The target was a DUF4032 domain-containing protein from an unclassified member of the Spirochaetota, possibly just one domain of it. Its site lay on helices, with charged residues set among hydrophobic ones.

Target sequence: MDFFGATMKCFNLKDEIDAVIKEILDYKWLESEKAGHDIGMSRAAREWINSYYDEWFHYNCERFLDENHSKRSHSV

The binder began as this antibody Fv: VH: EVKLQQSGAELVKPGASVKLSCTASGFTFDYDDIHWVKQRPGQGLEWIGRIFAYTGFTKYDPKFQGKATITVDMYSNIAYLRLTSLTSEDTAVYYCGRGEPVMLLSLWGAGTTVTVSS VL: DIELTQSPSSVPVTLGESVSISCRSSTSNSYYSGLNTVYWFLQRPGQSPQLLIYYASRRASGVSDRFSGSGSGTDFTLRISRVEAGDFGVYYCLQDLGTPATFGSGTKLEIK

A model of the two together, with the target as the first chain:
Amino acid sequence: MDFFGATMKCFNLKDEIDAVIKEILDYKWLESEKAGHDIGMSRAAREWINSYYDEWFHYNCERFLDENHSKRSHSV
Amino acid sequence: EVKLQQSGAELVKPGASVKLSCTASGFTFDYDDIHWVKQRPGQGLEWIGRIFAYTGFTKYDPKFQGKATITVDMYSNIAYLRLTSLTSEDTAVYYCGRGEPVMLLSLWGAGTTVTVSS
Amino acid sequence: DIELTQSPSSVPVTLGESVSISCRSSTSNSYYSGLNTVYWFLQRPGQSPQLLIYYASRRASGVSDRFSGSGSGTDFTLRISRVEAGDFGVYYCLQDLGTPATFGSGTKLEIK
């Protein structure tokens, strides 16, 4: 029996960065609408990361894992 | 006026490649996605993929992997869709669309008709 | 892939009447934020599609309040009140929770 025969997975940082930036941009848009003015990227990033990043990552982390033998297939 | 201008109709032979363009007018790509959508004659809409202009990163529907390549030239403000190894199944109208924060495909081009003729 | 099933595939409607169009997702569209990344589009004959509704229930800028979206999870509805001539065409739902984004099969709104 091989407890360690599970599929190797590689974390795709490019996909995570892409997704985080889009989340922060959506957050900025929504909060700016509530505030009646552009809250700016710096404030949006700080607020979103401090308030939601951990929950967001927990919810989404499987999406950033390459399946099946991916350690050789991740791009440069 | 804010719009997306798409290149003109293409008549191409099977096995060839084609590169379609989509130019932003009245705005510049920045924090936008540029999406591409296929519609065969008399059929529904199929999402091909998108490029996030800010990062340059692409996502594709798996069935278009190897068929389609999406790029953007931030200097000229033009997005491109390249289709390779064309067959009759690629005969369709191809739309580009702007994805703004929160609002996906908020602005559409008029479409480019590609006809693959044997 | 997340599959979106629209019903009915076609619906004849008299001008001035109201109609509802259904979009059902094979997978729950529940996001951590509580928002549903579901969108509605109208494609009029010979035209490119136009965004009507984003986040399941929010109207895009310039879209008449005769259009309303509702639903969460797996079931989404577009309601069109007091149908006008410009409302005829094919309606598509779209989801963007997973990759690939997918369109529904379409619902054709026809004059009765």

All structures and binding outcomes here were computed, and none was measured. H: and L: mark heavy- and light-chain residues, numbered sequentially along each chain; unprefixed residues are the target's.

Initially, CDR-H2 lay along K14 to L25, CDR-H3 covered L25 to L30, and CDR-L1 met E23 and the stretch from W48 to Y59. Each mutant was built on, and compared with, the best design so far.

The predicted effect of H:Y31K + H:F52H on binding was strongly negative. H:Y31 had rested against L25, and H:F52 against I21, K22 and L25. Polar replacements may have suited this greasy patch poorly, but the mutant could not be placed reliably.

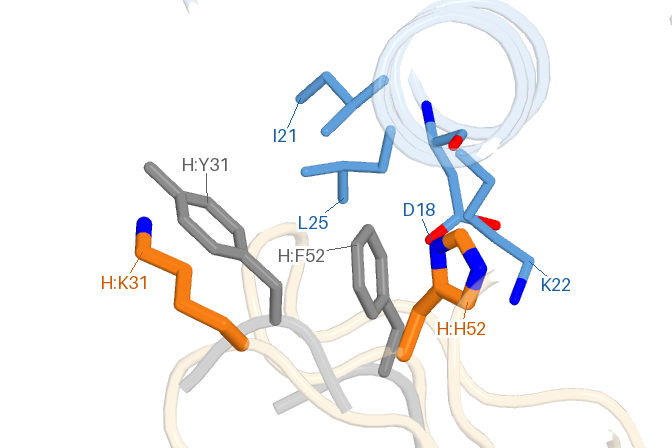
H:Y31K + H:F52H overlaid on the earlier pose near I21, K22 and L25, with old side chains gray, new ones orange and target residues blue. Only one of the repeated predictions is pictured each time, with dashes for its possible hydrogen bonds; the text counts only contacts that most of the models share.

Predicted binding strength for H:D33A + H:Y54T was far lower. Alanine could not keep the salt bridge to K22, and threonine offered less surface to I21 than tyrosine. No dependable pose emerged to show which mattered.

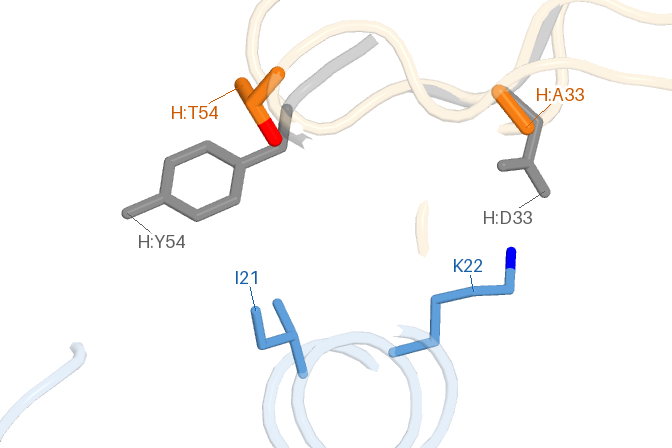
H:D33A + H:Y54T overlaid on the earlier pose near I21 and K22.

Next came H:R50K + H:T55I + H:V102A, a predicted regression. D18 lost both its salt bridge from H:R50 and its hydrogen bond from H:T55. Alanine kept the backbone hydrogen bond to D26 but no longer reached L30. The binder also shifted, pulling H:F52 off its patch.

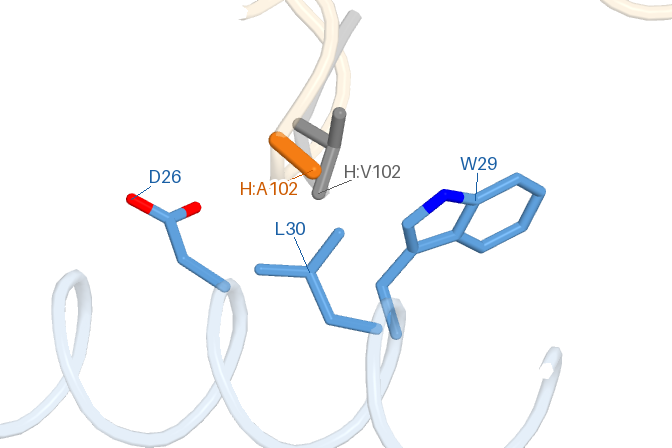
H:V102A beside D26, W29 and L30.

Applying H:Y31E + L:Y32F + L:L35R yielded a tighter predicted binder. H:E31 stayed against L25 and added a salt bridge to K28. L:R35 formed one with E23, where leucine had only grazed L30. L:F32 gave up tyrosine's hydrogen bonds to E23 and W48 but still nestled among Y52, E55, W56 and Y59. The new charge pairs plausibly outweighed that loss, though no swap was tested alone. All three were carried forward.

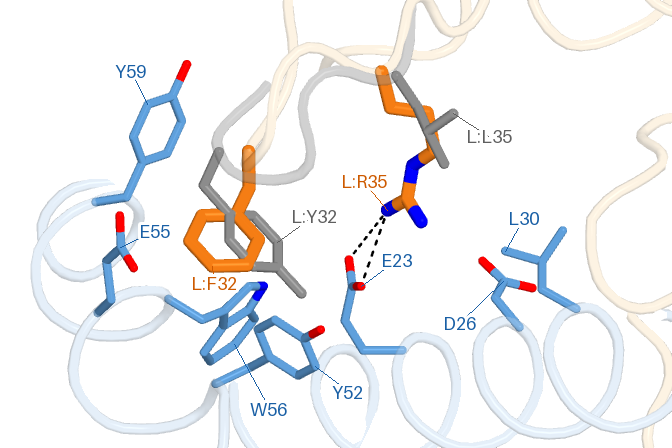
L:Y32F + L:L35R near E23, Y52, W56 and Y59.

The effect of H:F52W + L:Y55P + L:R58Y on modelled binding was sharply negative. H:F52 had fitted against D18, I21, K22 and L25, while the light-chain pair only brushed the target around L30. Tryptophan's bulk or proline's rigidity could have interfered, but the pose was too uncertain to tell.

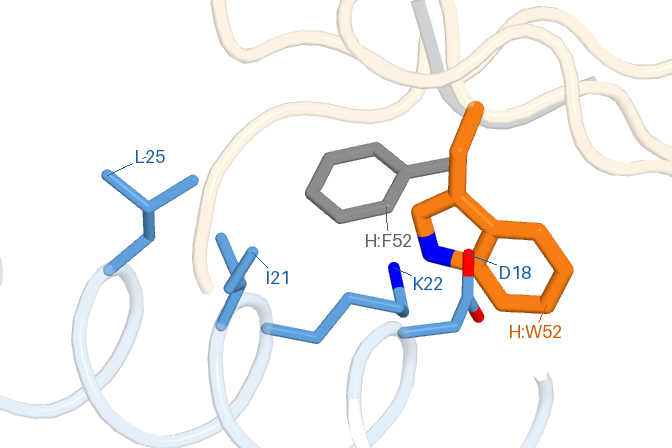
H:F52W overlaid on the earlier pose near D18, I21, K22 and L25.

Binding for H:E31L + H:T55A + H:P101Y was computed to be much weaker, with no trustworthy pose. The swaps removed the groups that paired with K28 and D18, and put a large ring where proline had sat against L25 and W29.

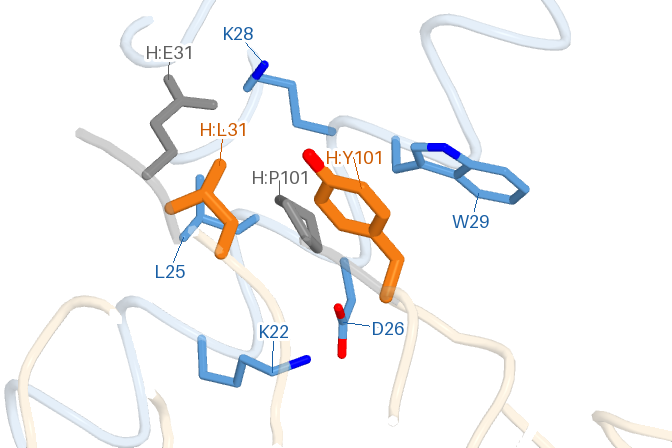
H:E31L + H:P101Y near L25, K28 and W29.

H:Y54W + H:V102A was a step back in predicted binding. Tryptophan left I21 for L25 and M41, and H:K59 lost its salt bridge to D15. Alanine again fell short of L30, suggesting that valine's branches helped fill the space beside W29 and L30.

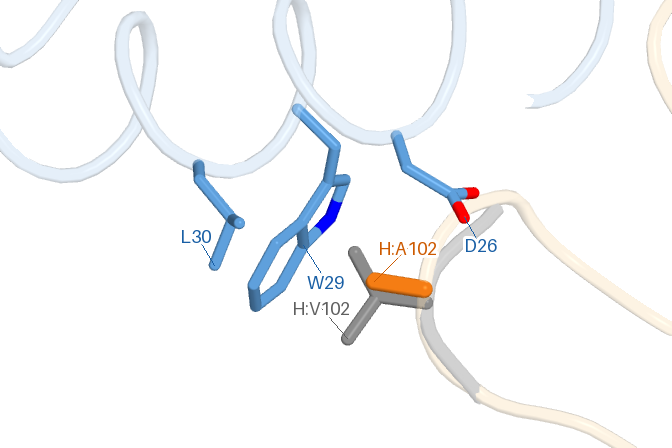
H:V102A beside D26, W29 and L30.

Introducing H:D33E + H:P101I + L:Y54R gave a far looser predicted binder. The swaps lengthened the acid facing K22, replaced the proline against L25 and W29, and put a charge at the edge of W29. Without a credible pose, the cause stayed unclear.

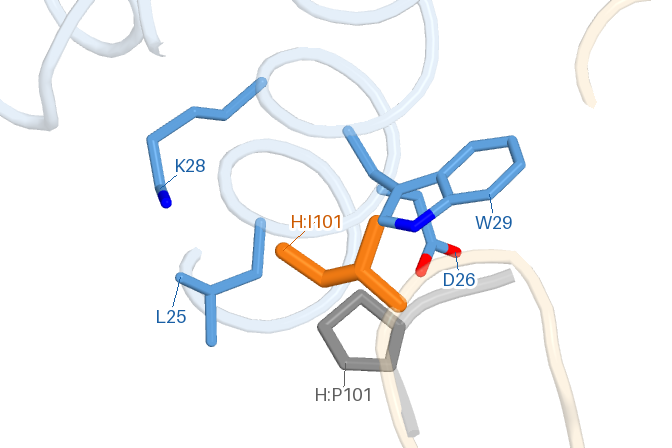
H:P101I overlaid on the earlier pose near L25 and W29.

The computed effect of H:F52W + H:F57L + H:K59D was strongly negative. The binder moved: tryptophan missed I21, leucine slid from K14 toward D15 and A19, and the reversed charge at H:59 paired with R63 instead of D15. Meanwhile D18 lost its bonds to H:R50 and H:T55, so the new salt bridge apparently could not pay for the disruption.

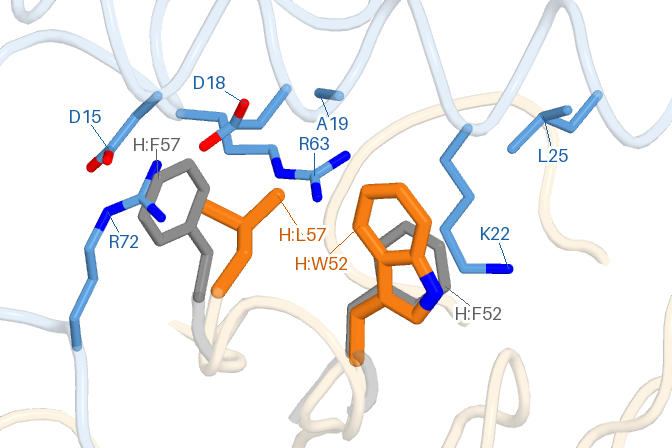
H:F52W + H:F57L near D15, D18, K22 and L25, with the old binder overlaid on the new pose.

Predicted binding for H:F52M + H:T55P + L:Y55L was about level with the best design so far. Methionine kept only I21 from phenylalanine's patch, proline dropped the hydrogen bond to D18, and leucine merely skimmed L30. New contacts from H:F57 to I17 and H:K59 to D18 may have compensated. Neither H:F52 nor H:T55 seemed indispensable, but the swaps were not kept.

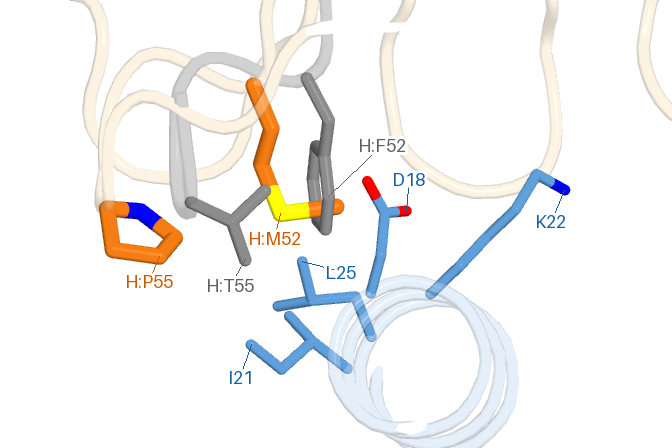
H:F52M + H:T55P near D18, I21, K22 and L25.

H:T55L + H:P101L marked a large predicted regression and left the pose unresolved. Leucine could neither hydrogen-bond to D18 nor restrain CDR-H3 as proline would. Since H:55 had just tolerated losing that bond, suspicion leaned toward H:P101L.

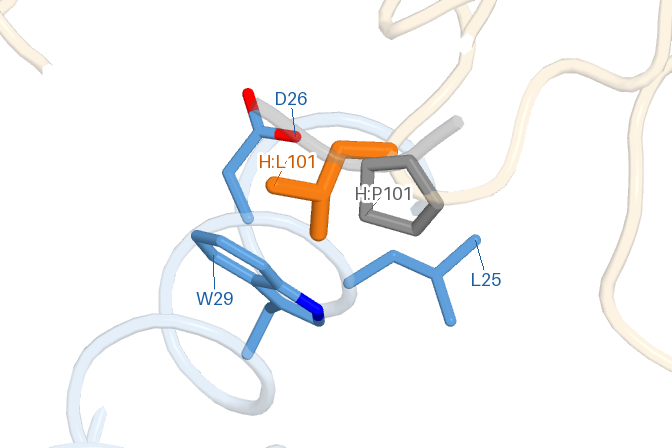
H:P101L near L25, D26 and W29.

With H:F52D + H:T55K + L:Y55R, the binder was predicted to hold much more loosely. All three introduced charges, including an acid where phenylalanine had covered I21 and L25 beside the acidic D18. That looked chemically costly, although no reliable pose was available to confirm it.

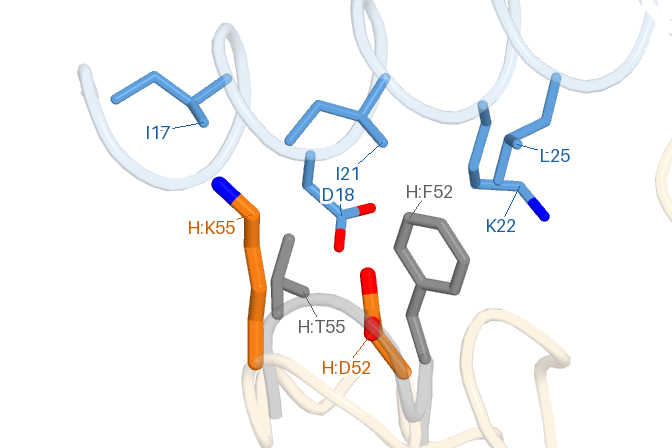
H:F52D + H:T55K overlaid on the earlier pose near D18, I21 and L25.

The effect of H:E31V + H:P101Y + H:M103Y on predicted binding was heavily negative. Valine still touched L25 but forfeited the K28 salt bridge. Both tyrosines kept their predecessors' partners, and L:R58 even gained a salt bridge to E33, so the contacts hardly explained so large a fall. Every mutant replacing H:P101 had fared badly, hinting that it shaped the loop, though it was never changed alone.

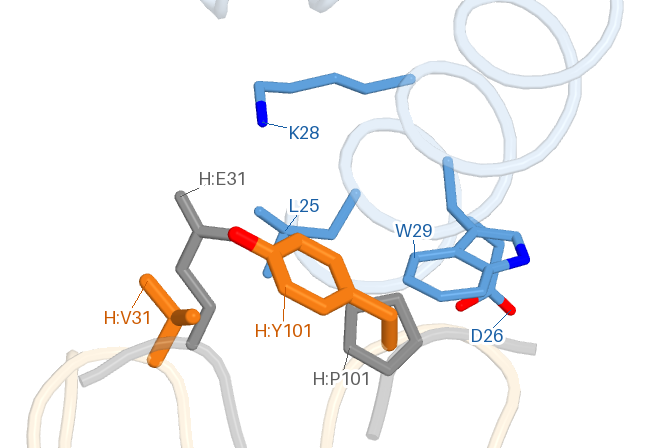
H:E31V + H:P101Y near L25, K28 and W29.

Modelled binding strength for H:F57V + L:G98Q was higher than for the best design so far. Valine preserved the contacts with K14 and D18, while L:98 had no lasting target contact before or after. H:T55 settled against D18, and L:Y31 regained Y59. The smaller side chain may have allowed closer seating, but the credit could not be divided. Both swaps were carried forward.

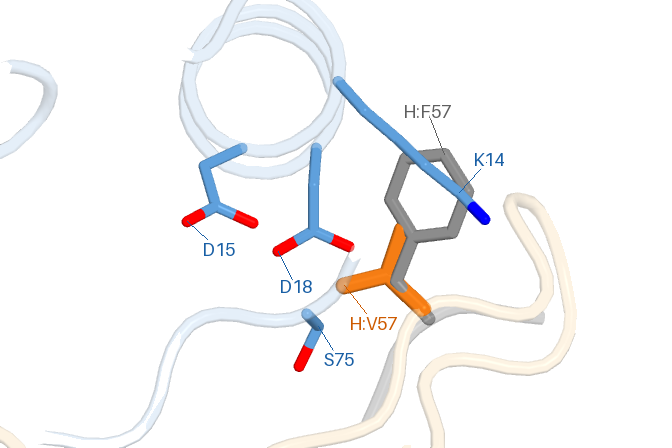
H:F57V beside K14, D15 and D18.

H:D33E + L:L97F brought essentially no predicted change and was not kept. Glutamate maintained the K22 salt bridge, suggesting that either acid could serve, and L:97 stayed clear of the target. L:D96 also paired with K22, perhaps offsetting the hydrogen bonds CDR-L1 lost to E23 and Y59.

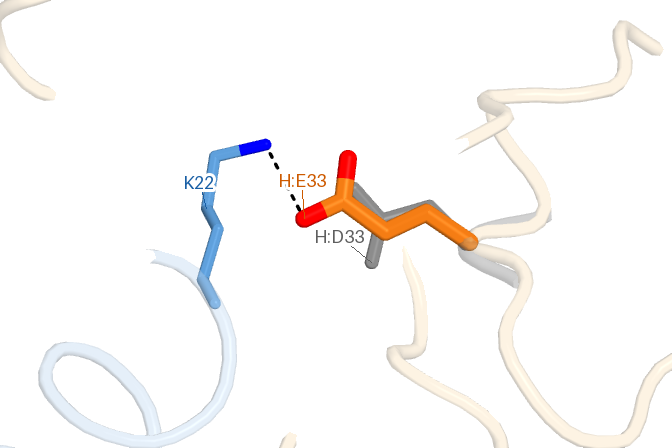
H:D33E beside K22.

Applying H:E100P + L:L97F produced a much looser predicted binder. Neither original residue had held the target. The new proline touched W29, but H:P101 lost that contact, H:V102 eased away from D26, and L:Y31 lost its hydrogen bond to W56. As L:L97F had just been tolerated, the proline probably distorted CDR-H3.

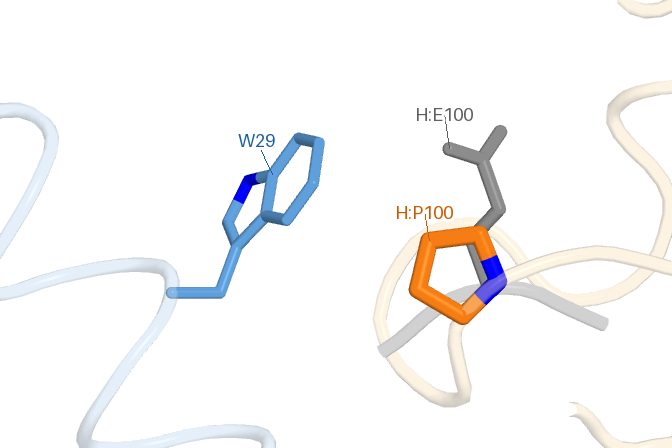
H:E100P beside W29.

The predicted effect of H:Y54L + H:E100P + L:A101S was strongly negative. Leucine scarcely reached I21, which tyrosine had covered, and L:101 remained off the interface. H:P100 again took W29 from H:P101, and H:V102 lost its grip on L30. Removing the glutamate also coincided again with H:R50 lying near the like-charged K22.

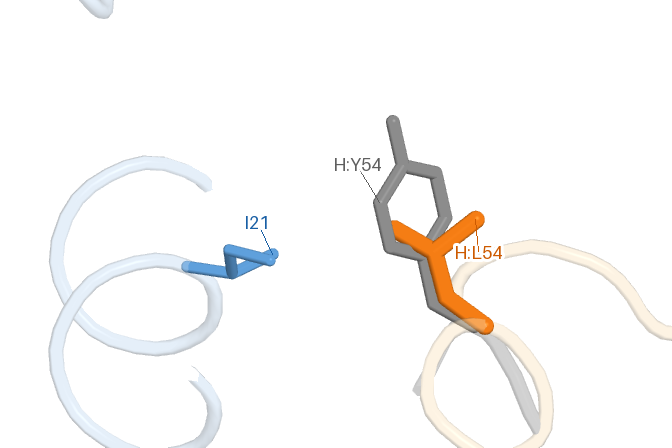
H:Y54L beside I21.

Binding strength for H:E100P + L:S30L + L:L97F was predicted to be far lower. L:L30 retained serine's hydrogen bond to Y59, as it came from the backbone, and L:F97 gained a backbone bond to R63. Yet H:P101 again left W29, even though H:P100 now made no stable contact, and L:F32 lost Y52. The recurring pattern pointed to H:E100P.

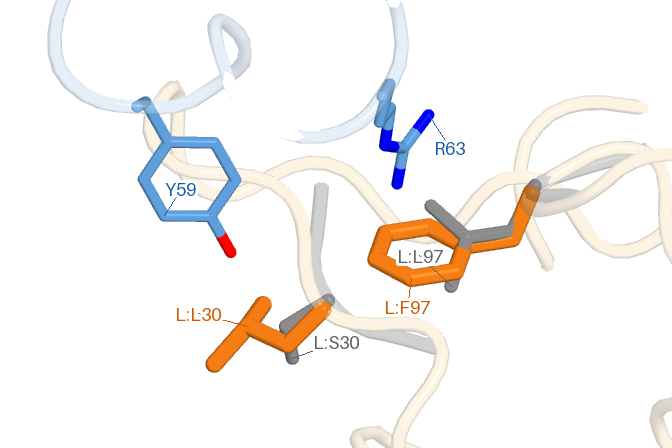
L:S30L + L:L97F near Y59 and R63.

The best design overall combined H:Y31E + H:F57V + L:Y32F + L:L35R + L:G98Q. It was predicted to bind better than the starting Fv, with moderate confidence in its interface.

Final sequence: VH: EVKLQQSGAELVKPGASVKLSCTASGFTFDEDDIHWVKQRPGQGLEWIGRIFAYTGVTKYDPKFQGKATITVDMYSNIAYLRLTSLTSEDTAVYYCGRGEPVMLLSLWGAGTTVTVSS VL: DIELTQSPSSVPVTLGESVSISCRSSTSNSYFSGRNTVYWFLQRPGQSPQLLIYYASRRASGVSDRFSGSGSGTDFTLRISRVEAGDFGVYYCLQDLQTPATFGSGTKLEIK

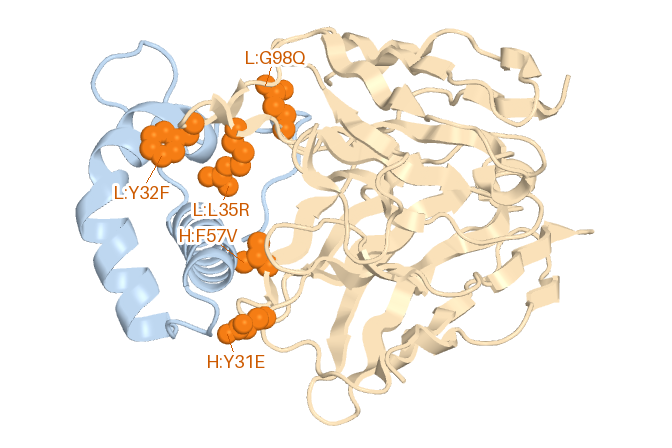
The final complex, with the target pale blue, the binder pale orange and side chains differing from the start as orange spheres.

Taken together, the predictions favored hydrophobic contact along the helices, bordered by matched charges. That meant acids at H:31 for K28 and H:33 for K22, and arginines at H:50 for D18 and L:35 for E23. They favored a nonpolar residue at H:52 and tyrosine at H:54 over I21, with a compact valine at H:57 beside K14 and D18. Around L25, W29 and L30, they favored keeping H:P101, H:V102 and H:M103. In CDR-L1, L:Y31 supplied hydrogen bonds to E23 and W56, while phenylalanine sufficed at L:32 against Y52, W56 and Y59.

The predictions argued against proline at H:100, replacing H:P101, shrinking H:V102, putting polar residues or tryptophan at H:52, and stripping D18 of both polar partners. Because the swaps always came in groups, each of these preferences remained an inference.